# Side-chain requirements for a minibinder against RsmD

The chosen site on RsmD, the bacterial 16S rRNA (guanine(966)-N(2))-methyltransferase, posed a mixed chemical problem. Acidic and basic side chains lay alongside aromatic rings, prolines and loop backbone. A binder had to cover the nonpolar surfaces while finding partners for any polar groups it took away from water.

Target sequence: MRIIAGTGKGRRLAPVKGRGIRPTQDRIREAVFNILEPYGPFYRVADLFAGSGALGLEAVSRWGGEAVLVDRSPEAVRGLKENINRLGFGERCRVIRRDLARGLGFLAEQGSSFDLIFLDPPYGRGWCEKIVPPLLTLPLLSREGVLVLEHDLEEPVPEQVGEWSVADRRRYGRTRVSFYHFRKGS

Starting minibinder, 69 residues: MDLREYGAGLPAPELVEELERLLRGAKTAEEAREIIRILLQSPAFKSRRERERAFRRLRRVYWRWLLRR

Modelled complex:
Amino acid sequence: MRIIAGTGKGRRLAPVKGRGIRPTQDRIREAVFNILEPYGPFYRVADLFAGSGALGLEAVSRWGGEAVLVDRSPEAVRGLKENINRLGFGERCRVIRRDLARGLGFLAEQGSSFDLIFLDPPYGRGWCEKIVPPLLTLPLLSREGVLVLEHDLEEPVPEQVGEWSVADRRRYGRTRVSFYHFRKGS
Amino acid sequence: MDLREYGAGLPAPELVEELERLLRGAKTAEEAREIIRILLQSPAFKSRRERERAFRRLRRVYWRWLLRR
């Protein structure tokens, strides 16, 4: 797994135990960032269920903003800190060890709204229906921002939460990526 | 000419005003996005808060520019 573009281009990311390197993950990440390009640059990024930080760290590499990276696993947090150090992104990245089942309120207390939020939750555990509505209801994501949800093809996702809706979705094998945008007068 | 060299050495307030003017006159979405990237990567800002405020200002102009296309 490597950073694809930007200031960290070509740097390897340490894998997290139980989340091995997979070719489709690199291909999906490249495709996601190609889709995001017209809506960027993005300044404040959140990577929820960050794992190795591949999504959040790619964003910092490409656009030079800031990232908050959240995972509950001590192994993931350790790997995130190592990857951040290797990339020289210590001034731009913050790692938070947190179980998102305990709520999202802590993100609203961290400063200004995010411009881009990545969600890559564990498959088949009902995370999409549990976390997307409060994430889009709390003042976490700016109106010009994008929520990127990576999920299993069969996992139901909220199509609309208030003024937010799935504006684009892409399929990569058994993985679907849904893009939420804020809409006026939907 | 690389837009990253444009405005090198300008103080932050002058740089932000100049980049906003360029953004309002952008002919393509690619040009508009590059202007915002230059803002984010500029060394002219004294703090993260100053840079974030400038980003929010230009992002709002860009969003309105997109909606009118």

The starting design met the target through its second and third helices. Each mutant was compared with the reference, meaning the best design up to that point. All structures and binding effects described here came from computation, not from experiment.

## The polar contacts and nearby helix positions

The replacement p.Arg48Gln had a negative predicted effect. In helix 3 of the binder, Arg48 had formed a salt bridge with target Glu66 and a hydrogen bond to the backbone of target Glu91. The mutant could not be placed reliably on the target. Glutamine is shorter and uncharged, so loss of the ion pair was a plausible cause.

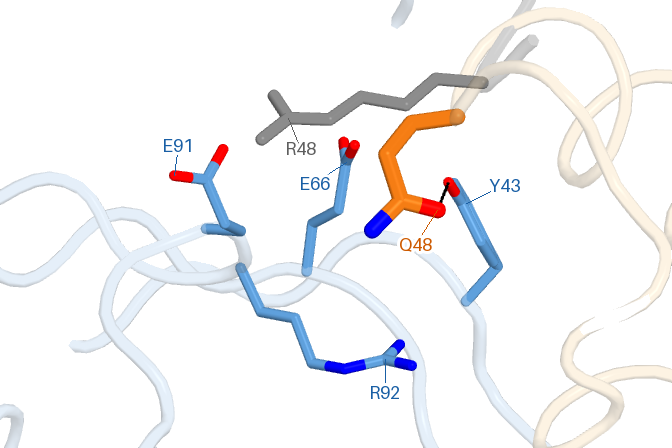
Close-up of p.Arg48Gln with target Tyr43, Glu66, Glu91 and Arg92, showing the old side chain in gray, the new one in orange and target residues in blue. Throughout, dashed lines are the polar contacts of just the one model drawn; only those that persist from model to model count as bonds in the text.

For p.Ile35Leu, in helix 2, the predicted effect was positive, and the mutant became the reference. Neither side chain made lasting contact with the target. Elsewhere, binder Arg59 exchanged a backbone hydrogen bond to target Glu144 for a salt bridge with that residue, and binder Arg33 stopped resting against target Glu37. Leucine generally suits a helix better than the β-branched isoleucine, so the benefit may have arisen within the binder.

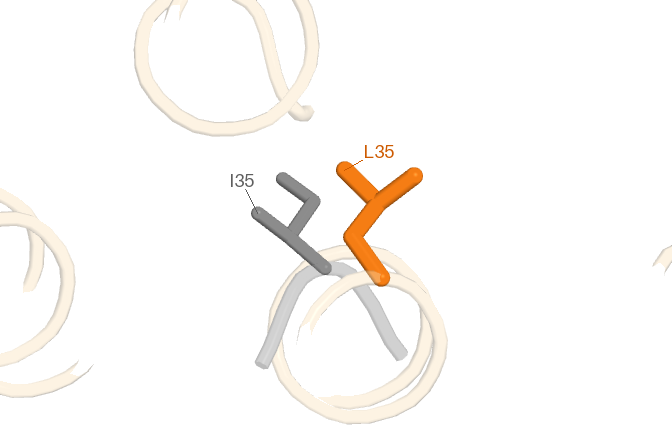
Close-up of p.Ile35Leu, with no target residue near enough to be drawn.

The predicted effect of p.Leu66Tyr was neutral, and the reference was retained. This position in helix 3 stayed clear of the target with either residue. Binder Phe55 gained contact with target Pro41 and Phe42, while binder Arg59 lost its salt bridges to target Asp115 and Glu144. These and other indirect changes may have offset one another.

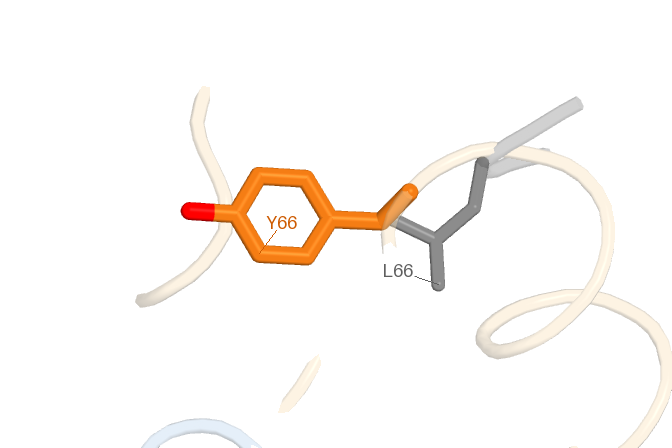
Close-up of p.Leu66Tyr, with no target residue within drawing range.

With p.Arg33His, the predicted effect was negative. From helix 2, binder Arg33 had donated a hydrogen bond to the backbone of target Glu37 and lain along target Pro38, Gly40 and Pro41. The mutant gave no dependable model of the complex. In this binding arrangement, the shorter histidine probably could not both cover that stretch and reach the backbone.

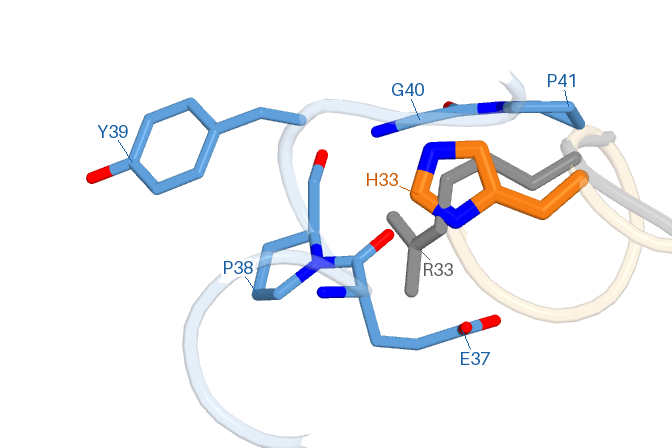
The p.Arg33His mutant laid onto the earlier design's pose, beside target residues Glu37 to Pro41.

Combining p.Ile36Val, p.Glu52Arg and p.Arg56Ser also produced a negative predicted effect. Binder Ile36, in helix 2, had touched target Pro41. In helix 3, binder Glu52 had contacted target Tyr43 and Arg44 and hydrogen-bonded to target Ser112, while binder Arg56 had paired with target Asp115. The mutant's placement was uncertain. Introducing a positive charge near target Arg44 and removing the partner of target Asp115 were both possible liabilities, but the individual contributions could not be separated.

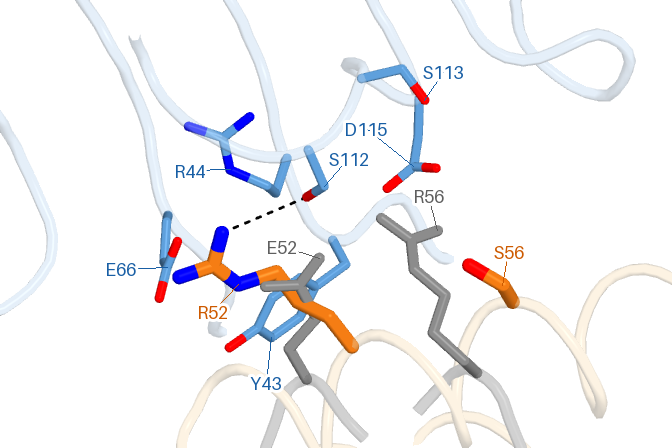
Close-up of p.Glu52Arg and p.Arg56Ser with target Tyr43, Arg44, Ser112 and Asp115.

## Around the target's Tyr39–Tyr43 segment

A positive predicted effect followed p.Arg59Lys, which was carried forward. In helix 3, binder Arg59 had formed salt bridges with target Asp115 and Glu144. Lysine instead donated hydrogen bonds to the backbone of target Tyr39 and Pro41. Among the accompanying changes, binder Phe55 gained contact with target Pro41, and binder Arg48 and Glu52 paired with target Glu91 and Arg44, respectively. A close approach of like charges between binder Arg51 and target Arg92 also disappeared. The charge at position 59 was conserved, suggesting that lysine's compact ammonium group fitted among the backbone carbonyls better than a broad guanidinium group.

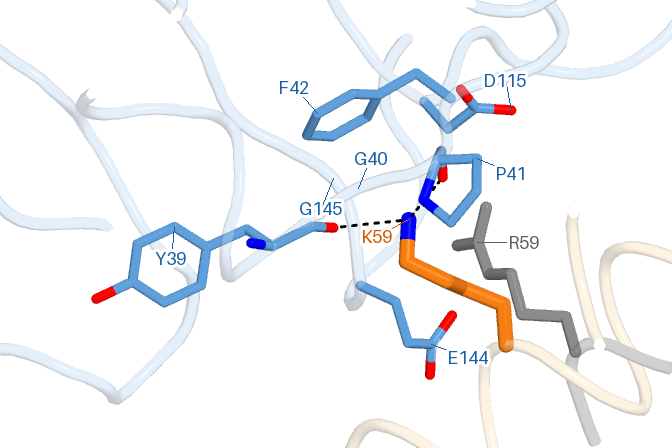
Close-up of p.Arg59Lys with target Tyr39, Pro41, Asp115 and Glu144.

The p.Ile36Met mutant was neutral in its predicted effect and was not kept. Methionine rested against target Pro41, as isoleucine had, while binder Phe55 lost contact with target Asp115. The proline ring appeared to accept either nonpolar neighbor, with no advantage from the longer, more flexible chain.

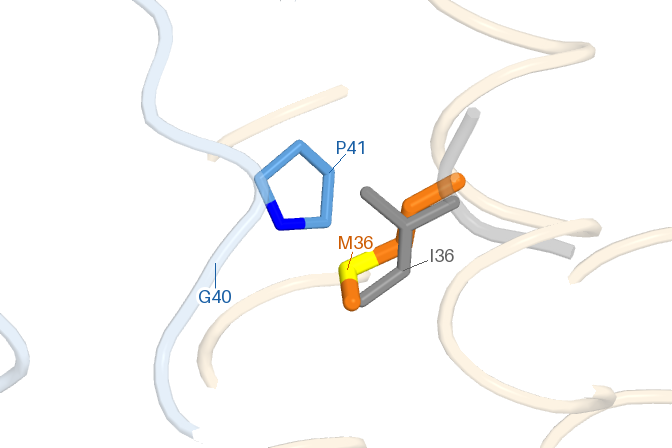
Close-up of p.Ile36Met with target Gly40 and Pro41.

Truncation by p.Arg51Ala had a negative predicted effect. Binder Arg51, in helix 3, had lain against target Tyr43, whereas alanine made no persistent contact. Arginine's methylene groups and flat tip can both cover an aromatic ring, and the loss of that cover probably explained the decline.

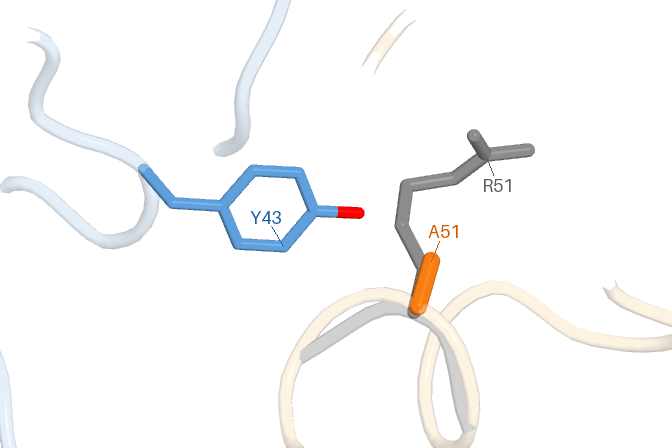
Close-up of p.Arg51Ala with target Tyr43.

For p.Arg37Gln, the predicted effect was negative as well. Binder Arg37, in helix 2, had formed a salt bridge with target Glu37. Glutamine only grazed target Pro41 and Trp63. It seemed to lack the charge and reach to replace the arginine's interaction.

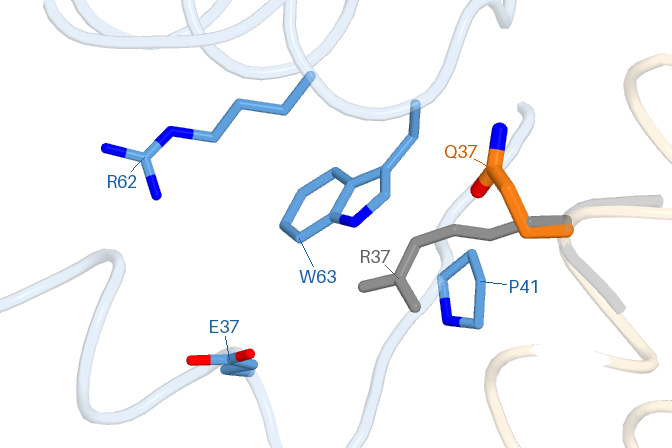
Close-up of p.Arg37Gln with target Glu37, Pro41, Arg62 and Trp63.

The predicted effect of p.Leu40Gln was strongly negative. Leu40, in the binder's helix 2, had sat against target Tyr43, and without it no credible binding arrangement emerged. Because the two side chains are similar in size, polarity was the likelier problem. An amide in this spot would give up hydration with no evident hydrogen-bonding partner in return.

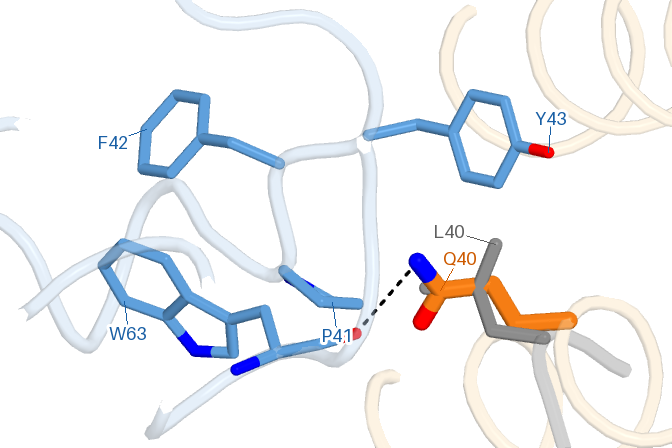
Close-up of p.Leu40Gln with target Pro41, Phe42, Tyr43 and Trp63.

## The target's Pro38–Tyr43 and Arg62–Gly64 surfaces

The replacement p.Trp63Gln had a strongly positive predicted effect and gave a new reference. In helix 3, the binder's tryptophan had leaned on target Tyr39 and Glu144. Glutamine hydrogen-bonded to the backbone of target Pro38, Tyr39 and Gly40, and the binder shifted on the target. Binder Arg33 gave up its contacts with target Pro38, Gly40 and the Glu37 backbone and moved against target Arg62 and Trp63, despite sharing a charge with Arg62. Removing the bulky indole may have allowed the new seating, while the amide supplied a partner for the target's main chain.

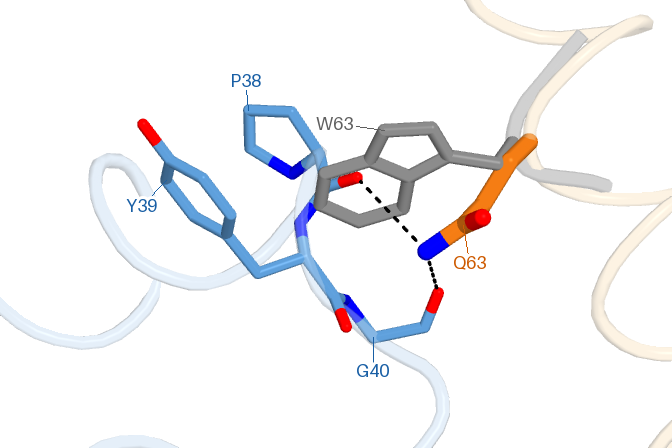
Close-up of p.Trp63Gln, with the old binder laid onto the new pose, beside target Pro38, Tyr39 and Gly40.

With p.Phe55Leu, the predicted effect was strongly negative. From helix 3, binder Phe55 had spanned target Pro41, Phe42 and Tyr43. Leucine retained only the Tyr43 contact, and binder Lys59 lost its hydrogen bond to the backbone of target Pro41. Nonpolar character alone was apparently insufficient, and the ring's breadth may also have supported the neighboring polar contact.

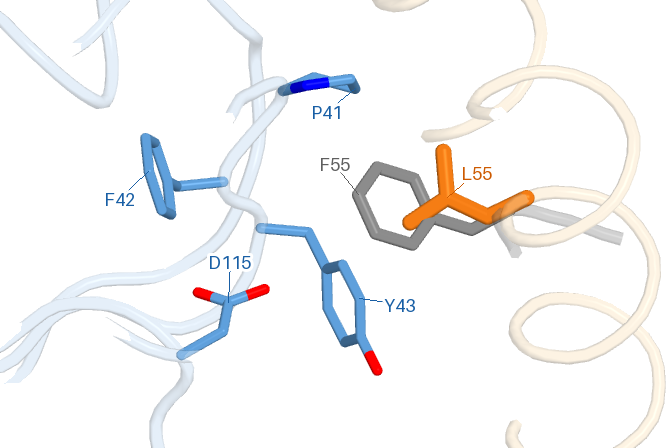
Close-up of p.Phe55Leu with target Pro41, Phe42, Tyr43 and Asp115.

A large negative effect was predicted for p.Arg37Ser. In the shifted arrangement, binder Arg37 had contacted target Thr7, Trp63 and Gly64 and hydrogen-bonded to the backbone of target Arg62. Serine merely brushed target Trp63 and Gly64. It was probably too short to fill the space or reach the backbone.

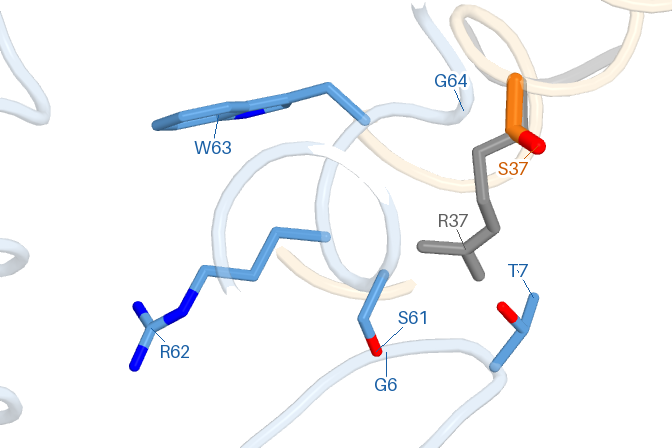
Close-up of p.Arg37Ser with target Thr7, Arg62, Trp63 and Gly64.

The bulkier p.Arg37Tyr likewise had a strongly negative predicted effect. Tyrosine preserved contact with target Thr7 and Gly64 but lost both the contact with target Trp63 and the hydrogen bond to the target's Arg62 backbone. Binder Arg33 also withdrew from target Arg62, while binder Leu66 gained contact with target Pro38. Taken with the glutamine and serine mutants, this suggested that position 37 needed a long, flexible chain ending in a charged hydrogen-bond donor.

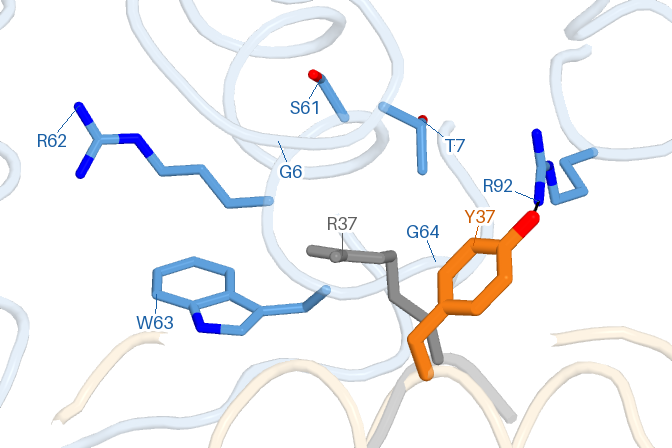
Close-up of p.Arg37Tyr with target Thr7, Arg62, Trp63 and Gly64.

## The edge at target Glu37 and Pro38

For p.Leu66Phe, the predicted effect was neutral, leaving the reference unchanged. Binder Leu66 now touched target Glu37, and phenylalanine extended that contact to target Pro38. Binder Tyr62 gained a hydrogen bond to target Trp63, but binder Lys59 and Gln63 lost theirs to the backbone of target Tyr39 and Pro38, respectively. The added surface may have been balanced by these losses.

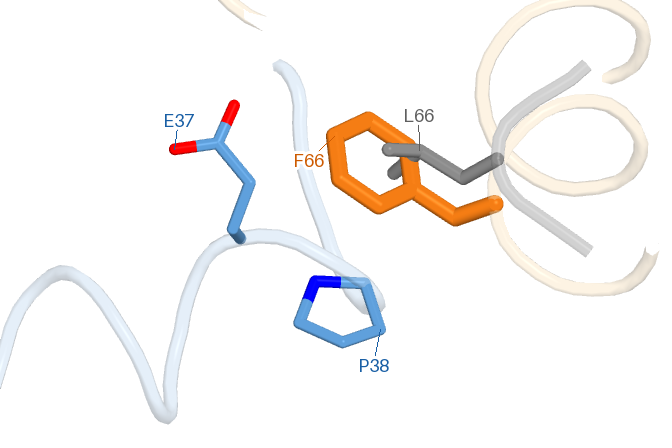
Close-up of p.Leu66Phe with target Glu37 and Pro38.

Together, p.Ala29Leu, p.Ile36Val and p.Leu66Tyr had a positive predicted effect, and all three were retained. In helix 2, binder Leu29 reached target Glu37, which alanine had not, and binder Val36 touched target Trp63 as well as Pro41. Binder Tyr66 covered target Glu37 and Pro38. As in the phenylalanine mutant, binder Tyr62 gained a hydrogen bond to target Trp63 and binder Gln63 lost its bond to target Pro38, but here binder Lys59 kept its bond to target Tyr39. Broader coverage of this edge was a reasonable explanation, although no single replacement could be credited.

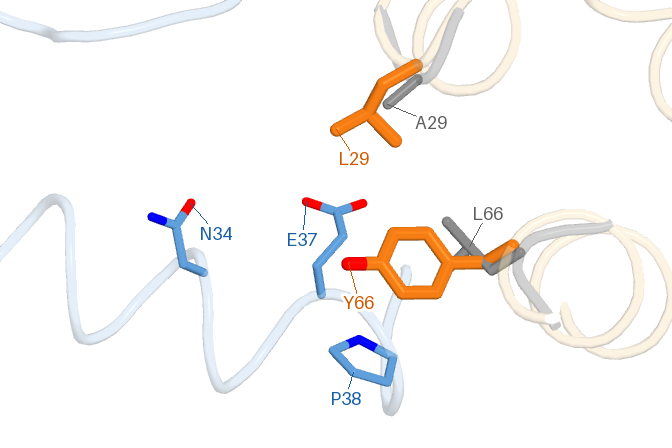
Close-up of p.Leu66Tyr and p.Ala29Leu with target Asn34, Glu37 and Pro38.

Tested in this background, p.Arg33His had a neutral predicted effect and was not adopted. Binder Arg33 had formed a salt bridge with target Glu37 but also lain against the like-charged target Arg62. Histidine contacted and hydrogen-bonded to target Glu37 and Trp63, while binder Tyr62 lost its bond to that tryptophan. The new bonds and relief of repulsion may have compensated for the losses. The contrast with the earlier histidine mutant suggested that this position's needs depended on how the binder was seated.

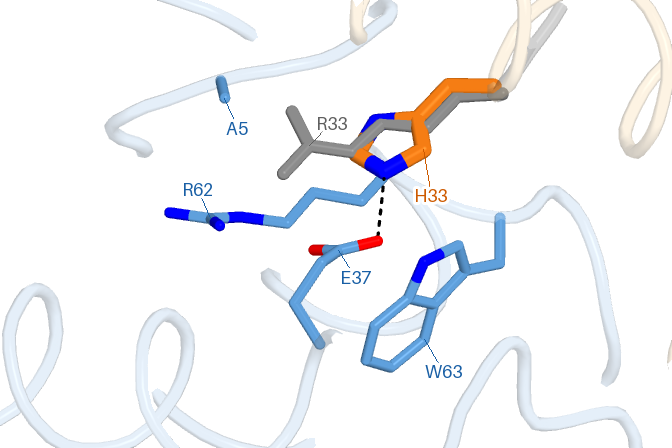
Close-up of p.Arg33His with target Ala5, Glu37, Arg62 and Trp63.

## The assembled interface

The best design carried p.Ala29Leu, p.Ile35Leu, p.Ile36Val, p.Arg59Lys, p.Trp63Gln and p.Leu66Tyr. Its predicted binding was far better than that of the starting design, and its interface was modelled with confidence.

Final sequence: MDLREYGAGLPAPELVEELERLLRGAKTLEEARELVRILLQSPAFKSRRERERAFRRLKRVYQRWYLRR

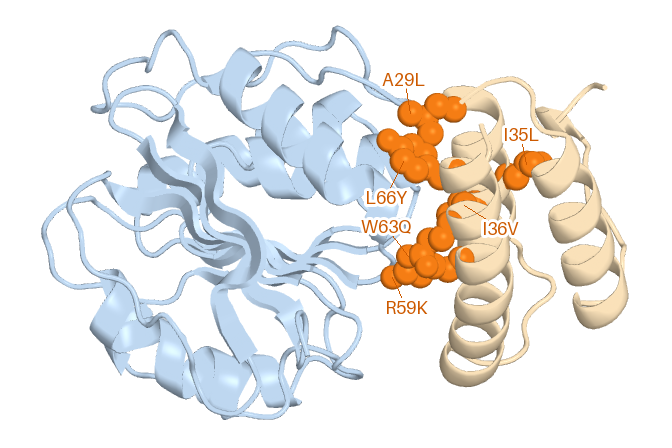
The final complex, with the target in pale blue, the binder in pale orange and side chains that differ from the start as orange spheres.

## What the target wants from a binder

The predictions favored close coverage of target Pro41, Phe42 and Tyr43 by a nonpolar residue at binder position 40, an aromatic ring at 55 and a long side chain at 51. Beside these, they favored lysine at binder position 59 and glutamine at 63 as hydrogen-bond donors to the target's Tyr39–Pro41 backbone. Arginine was preferred at binder position 37, reaching the backbone of target Arg62, and at 48, near target Glu66, although the latter was tested only in the starting design.

Binder positions 33, 36 and 66 were more tolerant, with position 33 accepting histidine only in the later arrangement. Leucine was favored at binder position 35, away from the target, and the combination of binder Leu29, Val36 and Tyr66 was favored as a set. The predictions argued against a polar side chain at binder position 40, smaller ones at 51 or 55, a bulky indole at 63, and every substitute tried for binder Arg37.